# Editing a Nanobody Against UPF0102 Protein E7359_03390

How can a binder cover a greasy patch that is ringed with charges? The site on UPF0102 protein E7359_03390, from Eubacteriales, poses this problem: a helix and its neighbouring loops display leucines and a tyrosine among lysines, an arginine and aspartates. Burying nonpolar surface is generally favorable, while burying an unpaired charge is costly.

Target sequence: MNNHVVGILGEKLAVKYLKKNGYKILENNYKNKIGEIDIICLDKISKETVFIEVKSRETLAYGLPSEAVDFKKQKKIRDVASLYLLINKKYDDKVRFDVLEIVDKKIYNHIKYAF

Starting nanobody sequence: EVQLVESGGGVVQPGGSLRLSCAASGFYFYIYSMYWYRQAAGIERELIASIKISGRTTYVDSVKGRFTISRDNSENTMYLQMNSLRAEDTGLYYCAKPEKLVGDRQPPPPLSEYVWGQGTLVTVSS

Computed backbone of the complex, before any changes:
């Protein structure tokens, strides 16, 4: 299974997980002139606008999922998010950046405030 | 690399005017709130004015009605128009970019969470 198909399946699983766990999906595969964010959602409990990076792997064959989002990608995601907030006039939103890890077609971990 | 370059400082008489500029590069200027701070000798940098991504501005009480912050996103430049200058306005004026996203109504970050320019000196004296 190529990385493109694994990524699409992972994002679909992430959306299902988020809906089941009290989030409202705002955007899926969001893109603007700065870059991309996998999922943007509202945490209905905390009232935070949440920017989700989805990390998918088919197996743990090579050990644990190892990829923290590197600092360059973190900065890119923050800039994409900032433009999203500007475009949608959500200047006052409380925001959060999370990582959802998926291994073997299952949610492995949801790291809140990942960066 | 983020760079902030202030200019426009100088010596001016009380009651006079100066216009400070901050030329920004190395980041998407228009998606960041931007700040002017000043530092008089022997004291901590103090917030003077802010301009948010929405265009909303804030000022410390001592400069309200005398100073105007503005920005030109097409030129990646922030300005501080300073009118009716007083001796107590003497100090080193800094342009500041927050390192992280700051919402329009959230308080300014701690001083350690900015990228700073080198500052431009304003001296108000007879």
């Amino acid at each position: 299974m190529n990385n493109h198909v694994v990524g699409i399946l992972g994002e679909k699983l992430a959306v299902k997980y988020l809906k089941k766990n009290g989030y409202k999906i705002l955007e899926n595969n969001y893109k603007n002139k700065i870059g991309e964010i996998d999922i943007i959602c509202l945490d209905k409990i905390s009232k935070e606008t949440v920017f989700i990076e989805v990390k998918s792997r088919e197996t743990l064959a090579y050990g644990l999922p190892s990829e923290a989002v590197d600092f360059k990608k973190q900065k890119k995601i923050r800039d994409v998010a900032s433009l999203y907030l500007l475009i949608n006039k959500k200047y006052d939103d409380k925001v959060r950046f999370d990582v959802l890890e998926i291994v073997d077609k299952k949610i492995y971990n949801h790291i809140k405030y990942a960066f | 690399e983020v760079q902030l370059v202030e200019s426009g400082g100088g010596v001016v008489q009380p009651g006079g005017s100066l216009r400070l500029s901050c030329a920004a590069s190395g980041f998407y200027f228009y998606i960041y709130s931007m700040y002017w701070y000043r530092q008089a000798a022997g004291i901590e940098r103090e917030l003077i004015a802010s301009i948010k991504i929405s265009g909303r501005t804030t000022y410390v009480d001592s400069v309200k009605g005398r100073f105007t912050i503005s920005r030109d996103n097409s030129e990646n430049t922030m300005y501080l128009q300073m009118n009716s200058l007083r001796a107590e306005d003497t100090g080193l004026y800094y342009c500041a970019k927050p390192e992280k996203l700051v919402g329009d109504r959230q308080p300014p970050p701690p001083l350690s969470e900015y990228v700073w320019g080198q500052g431009t000196l304003v001296t108000v004296s007879s």

All structures and outcomes here are computed, and only experiments could confirm them. Each mutant is made from and compared with the reference, the best design so far. Target residues are always labelled as such; all others belong to the nanobody, whose binding loops are CDR1, CDR2 and CDR3.

## Tyr28Arg

Q: What does Tyr28Arg do in CDR1?

A: It is predicted to be deleterious, so the starting design remains the reference. Tyr28 rests against target Ile34 and Asp79, whereas the mutant cannot be placed reliably. Arginine may be a poor partner for the nonpolar isoleucine.

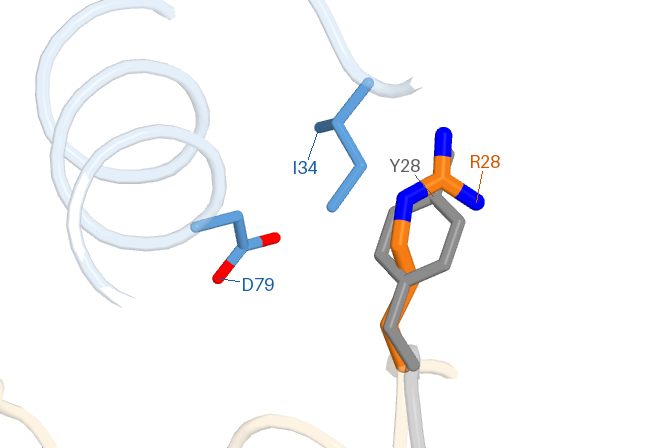
Tyr28Arg near target Ile34 and Asp79, with the old side chain gray, the new one orange and target residues blue. Throughout, dashed lines are the polar contacts of just the one model drawn; only those that persist from model to model count as bonds in the text.

## Tyr30Met and Tyr32Lys

Q: How do Tyr30Met and Tyr32Lys, both in CDR1, fare?

A: Predicted binding is essentially unchanged, and neither is kept. Tyr30 hydrogen-bonds to target Lys33 and packs against it and target Leu86; methionine only grazes the leucine. Lys32 turns a hydrogen bond with target Asp79 into a salt bridge, which may offset that loss.

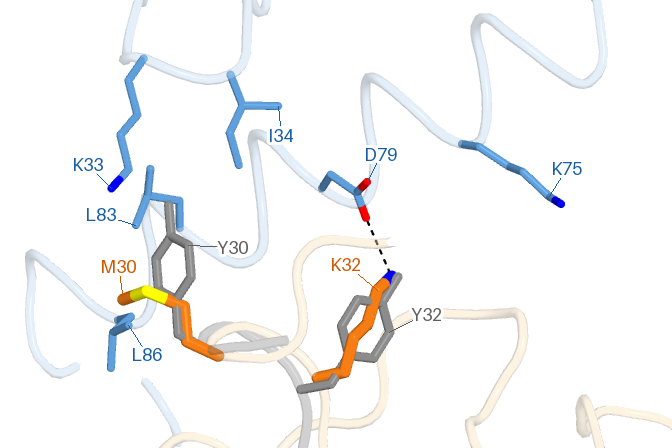
Tyr30Met and Tyr32Lys with target Lys33, Asp79 and Leu86.

## Ile53Asp and Gly103Trp

Q: What follows from Ile53Asp in CDR2 with Gly103Trp in CDR3?

A: The mutant ranks far worse and is discarded. Ile53 lies against target Leu86 and Tyr91, and Gly103 brushes that tyrosine. The mutant has no trustworthy pose, so a buried charge, an oversized ring or both could be responsible.

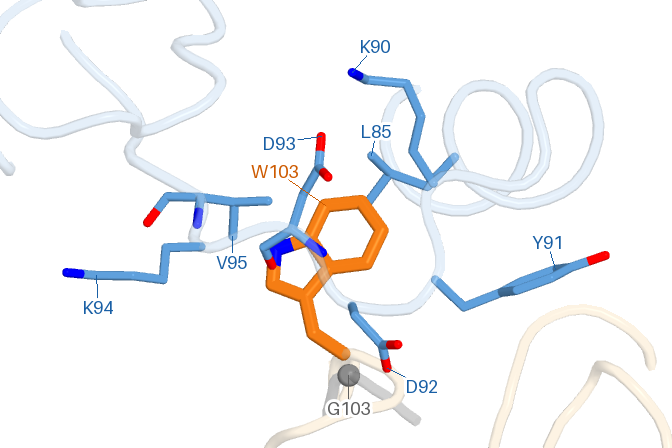
Gly103Trp laid onto the earlier pose, near target Tyr91, Asp93 and Val95.

## Ile53Met and Ser54Tyr

Q: How does CDR2 respond to Ile53Met with Ser54Tyr?

A: Predicted binding is greatly reduced, and the reference stands. Both original residues touch target Tyr91, but the mutant's placement is uncertain. Tyrosine may need more room than serine leaves, although neither edit is tested alone.

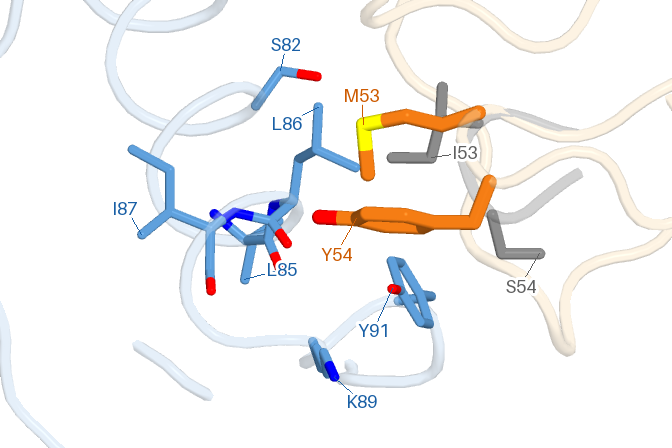
Ile53Met and Ser54Tyr laid onto the earlier pose, near target Leu86 and Tyr91.

## Thr57Ile and Gly103Pro

Q: What is the effect of Thr57Ile in CDR2 with Gly103Pro in CDR3?

A: The pair is predicted to be beneficial and enters the reference. Where glycine skims target Tyr91, proline packs against target Asp93, and Lys100 gains contact with target Arg78. Position 57 makes no lasting target contact in either form. Proline may stiffen the loop usefully, but the credit cannot be divided.

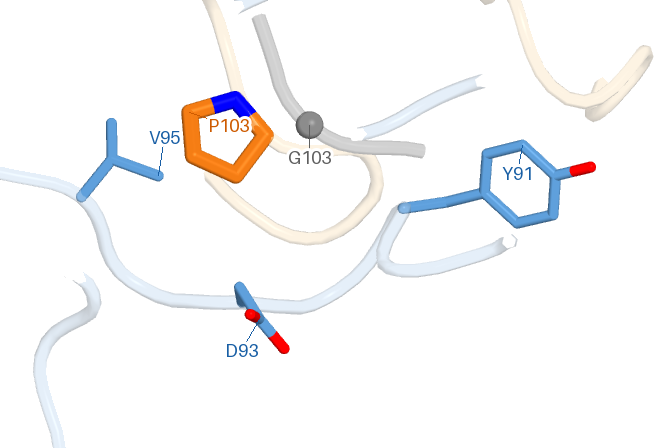
Gly103Pro with target Tyr91, Asp93 and Val95.

## Ile31Leu and Asp104Ser

Q: Where does a mutant with Ile31Leu in CDR1 and Asp104Ser in CDR3 rank?

A: It ranks about the same and is not adopted. Leu31 keeps the contacts with target Asp79, Ser82 and Leu83 and adds a backbone hydrogen bond to that serine. However, Tyr30 loses its bond to target Lys33, and Tyr32 its packing against target Asp79. Ser104 gives up packing against target Tyr91 but retains their backbone-to-backbone hydrogen bond, suggesting that the carboxylate is dispensable.

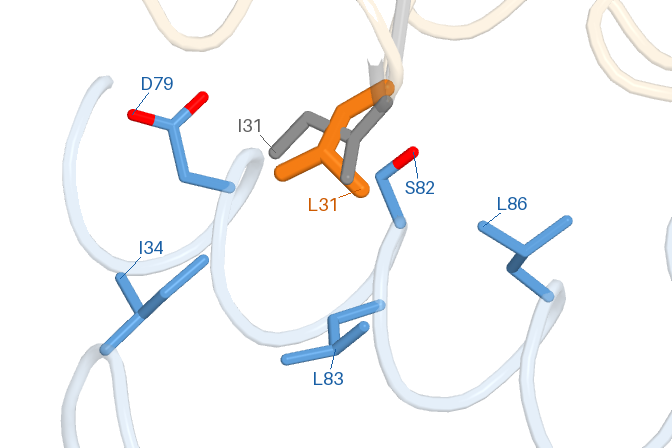
Ile31Leu with target Asp79, Ser82 and Leu83.

## Tyr30Asp

Q: What happens when Tyr30Asp puts an acid in CDR1?

A: The mutant is inferior by the score and is dropped. Aspartate loses the hydrogen bond to target Lys33 and scarcely reaches target Leu86. Although its charge complements the lysine, it is probably too short and polar to replace the ring.

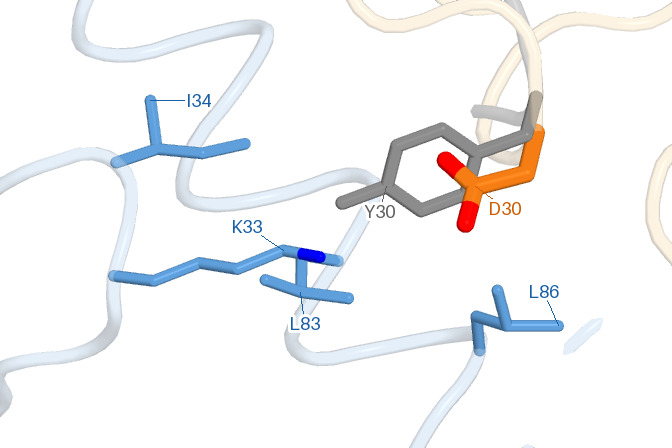
Tyr30Asp with target Lys33 and Leu86.

## Tyr30Lys

Q: What happens when Tyr30Lys puts a base there?

A: This edit is predicted to be harmful and is not kept. Tyrosine's contacts give way to a positive charge near target Lys33, and a new salt bridge from Arg56 to target Asp92 does not compensate. With methionine tolerated in a pair, this position seems to prefer uncharged bulk.

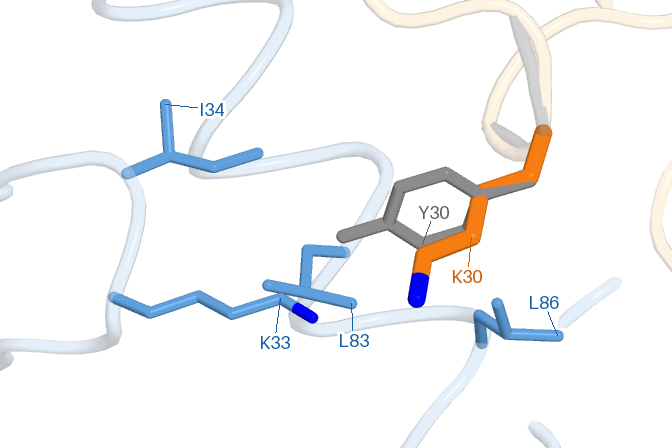
Tyr30Lys with target Lys33 and Leu86.

## Tyr28Met and Pro103Met

Q: What do Tyr28Met in CDR1 and Pro103Met in CDR3 do together?

A: They are predicted to be neutral, leaving the reference as it is. Met28 holds target Ile34 but loses target Asp79. Met103 trades target Asp93 for target Leu85, Tyr91 and Val95, while Leu101 leaves target Leu85 and Val95 for target Phe97. Nonpolar contact appears mostly to be redistributed.

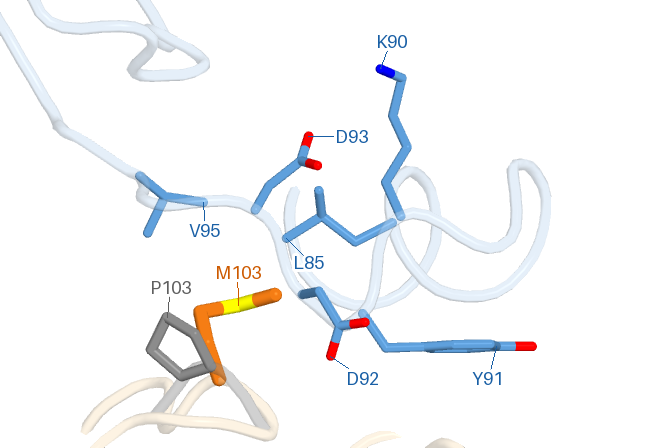
Pro103Met with target Leu85, Tyr91 and Val95.

## Ile53Met and Lys100Gly

Q: How does Ile53Met in CDR2 fare alongside Lys100Gly in CDR3?

A: Predicted binding is improved, and both edits are carried forward. Met53 keeps contact with target Tyr91 and reaches target Ser82, while Gly100 removes a positive charge beside target Arg78. Leu101 gains target Phe97, and Pro103 shifts from target Asp93 to target Val95. Less repulsion, better packing or both may be at work. The result also casts suspicion on Ser54Tyr in the earlier pairing.

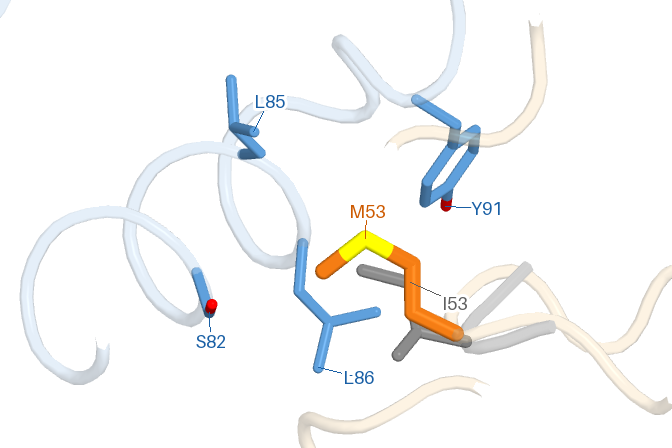
Ile53Met with target Ser82, Leu85, Leu86 and Tyr91.

## Leu101Phe

Q: What does Leu101Phe do in CDR3?

A: The mutant is superior by the score and becomes the reference. Phenylalanine retains target Leu85 and Val95, exchanging target Ser82 and Phe97 for target Tyr91. Met53 moves from target Ser82 onto target Leu85 and Leu86, and Pro103 from target Val95 to target Asp92. The ring plausibly completes a nonpolar cluster around the target's tyrosine.

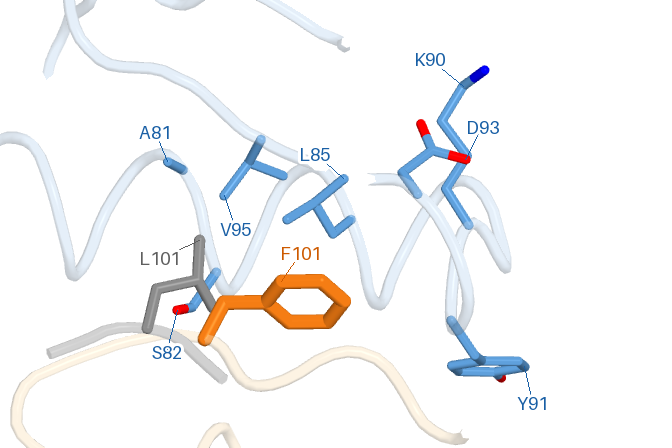
Leu101Phe with target Leu85, Tyr91 and Val95.

## Gly26Trp and Pro103Lys

Q: What comes of Gly26Trp in CDR1 with Pro103Lys in CDR3?

A: The mutant ranks worse and is set aside. Gly26 brushes target Lys75, whereas tryptophan finds no stable partner. Lys103 touches target Asp92 and Asp93, as proline does, without forming a salt bridge. Tyr28 loses target Asp79 and Met53 loses target Leu85, which may contribute to the decline.

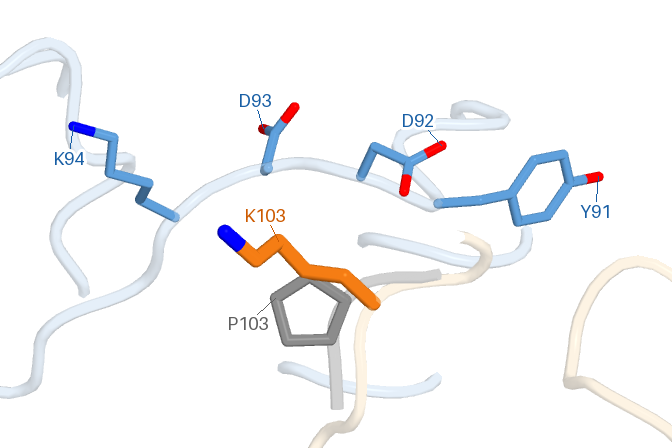
Pro103Lys with target Asp92 and Asp93.

## Ile31Tyr and Pro103Leu

Q: How do Ile31Tyr in CDR1 and Pro103Leu in CDR3 perform?

A: They are predicted to be strongly deleterious, and neither is retained. In the reference, Ile31 sits against target Asp79, Ser82 and Leu83, and Pro103 against target Asp92 and Asp93. No dependable pose emerges for the mutant. Tyrosine may crowd the helix, or leucine may alter the shape of CDR3.

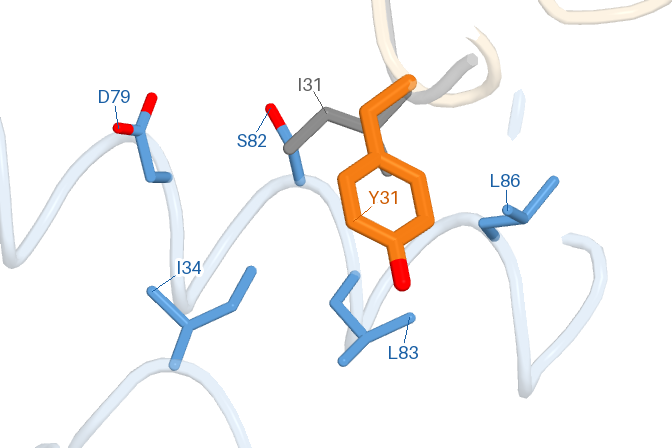
Ile31Tyr with target Asp79, Ser82 and Leu83.

## Phe29Ser

Q: What is the effect of Phe29Ser in CDR1?

A: It is predicted to be helpful and joins the reference. Neither side chain has a steady hold on the target, so the effect is presumably indirect, perhaps through loop shape. Tyr28 gains target Lys33, Ile31 forms a backbone hydrogen bond to target Ser82, and Tyr32 packs against that serine. Meanwhile, Tyr28 releases target Asp79, and Pro103 releases target Asp93.

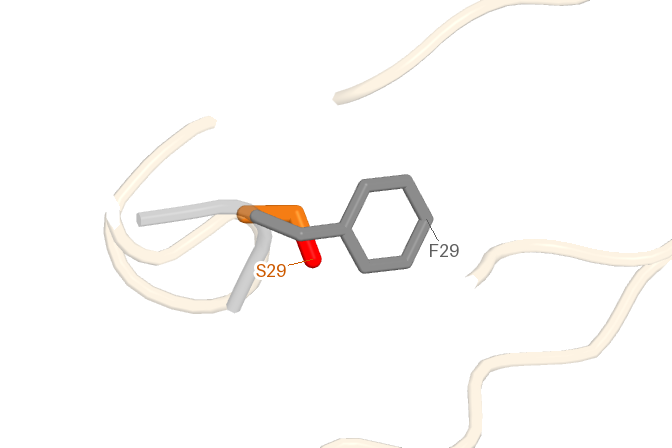
Phe29Ser, with no target residue near enough to draw.

## Asp104Gly

Q: How does CDR3 respond to Asp104Gly?

A: Predicted binding is sharply reduced, so Asp104 stays. Aspartate packs against target Tyr91 and makes backbone hydrogen bonds with target Tyr91 and Asp92; glycine merely skims both. Since serine is tolerated in a pair, the likely problem is glycine's flexibility more than the missing charge.

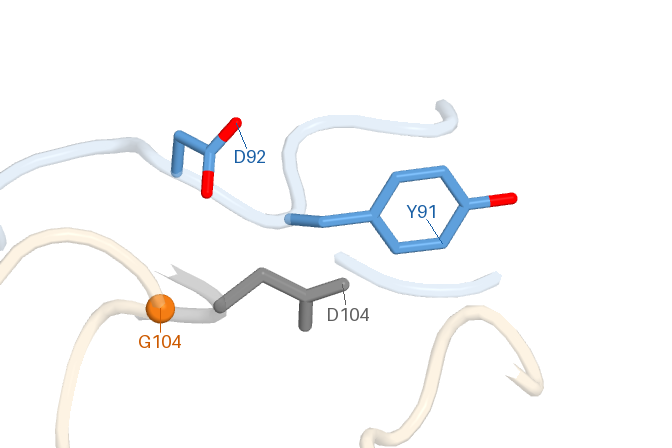
Asp104Gly with target Tyr91 and Asp92.

## Tyr28Phe and Ile31Leu

Q: What do Tyr28Phe and Ile31Leu do together in CDR1?

A: They are predicted to be harmful and are left out. Phe28 keeps target Ile34 but loses target Lys33. Leu31 preserves its packing without the backbone bond to target Ser82. Tyr30 also loses its bond to target Lys33, and Tyr32 its contact with target Ser82. Together, these conservative edits seem to undo the arrangement gained with Phe29Ser.

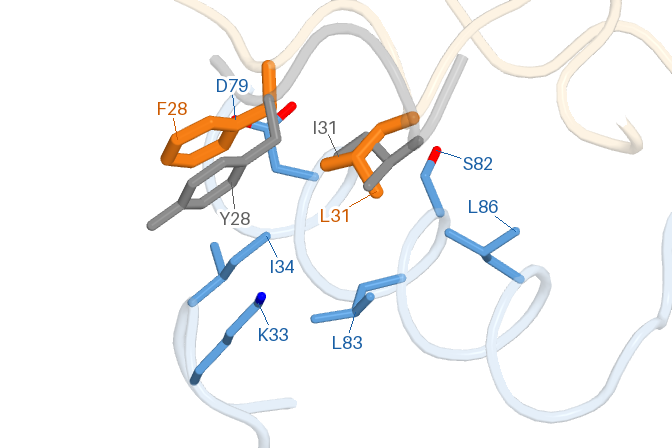
Tyr28Phe and Ile31Leu with target Lys33, Ile34 and Ser82.

## Pro103Phe

Q: Where does the CDR3 mutant Pro103Phe rank?

A: It ranks far worse, and proline stays. The ring leaves target Asp92 for target Leu85, Tyr91 and Val95, which Phe101 already covers. Phe101 gains target Ser82 and Phe97, but Met53 loses target Ser82 and Leu86, and Tyr28 loses target Lys33. The rings may compete for space, a conflict that flexible Met103 could have avoided beside the earlier Leu101.

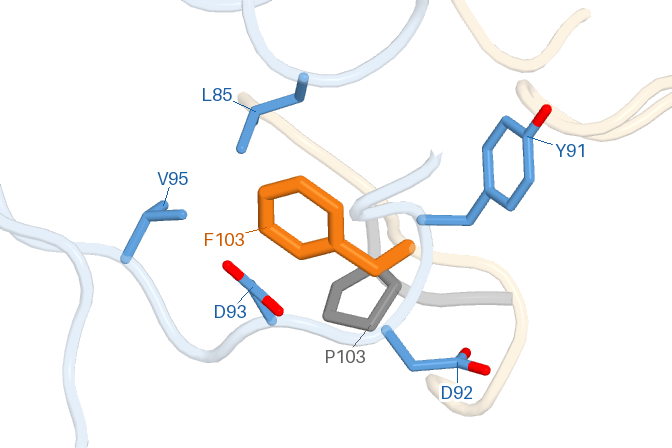
Pro103Phe with target Leu85, Tyr91, Asp92 and Val95.

## The final design

The best design carries Phe29Ser, Ile53Met, Thr57Ile, Lys100Gly, Leu101Phe and Gly103Pro. It ranks far better than the start, and its interface is predicted with confidence.

Final sequence: EVQLVESGGGVVQPGGSLRLSCAASGFYSYIYSMYWYRQAAGIERELIASIKMSGRITYVDSVKGRFTISRDNSENTMYLQMNSLRAEDTGLYYCAKPEGFVPDRQPPPPLSEYVWGQGTLVTVSS

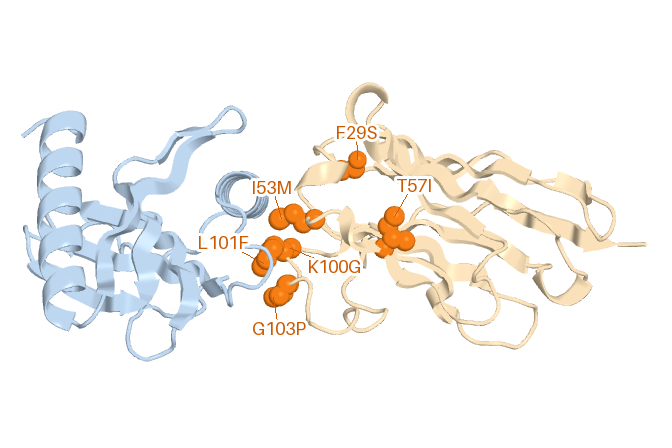
The final complex, with the target pale blue, the nanobody pale orange and side chains that differ from the start as orange spheres.

## What this target wants

The predictions favor a nonpolar core, with Met53 and Phe101 together covering target Leu85, Leu86, Tyr91 and Val95. In CDR1 they favor an aliphatic side chain at position 31 against the helix, and large uncharged ones at positions 28 and 30 near target Lys33, Ile34 and Leu86. Position 32 suits a hydrogen-bond donor for target Asp79, and serine is preferred to phenylalanine at the noncontacting position 29.

In CDR3, the favored arrangement has Pro103 beside Asp104, whose backbone bonds to target Tyr91, while Arg105 forms a salt bridge with target Asp92.

The predictions argue against arginine at position 28, either charge at 30, phenylalanine at 103 and glycine at 104. Paired edits suggest, less firmly, avoiding tyrosine at 31 or 54, aspartate at 53, and a positive charge at 100 beside target Arg78.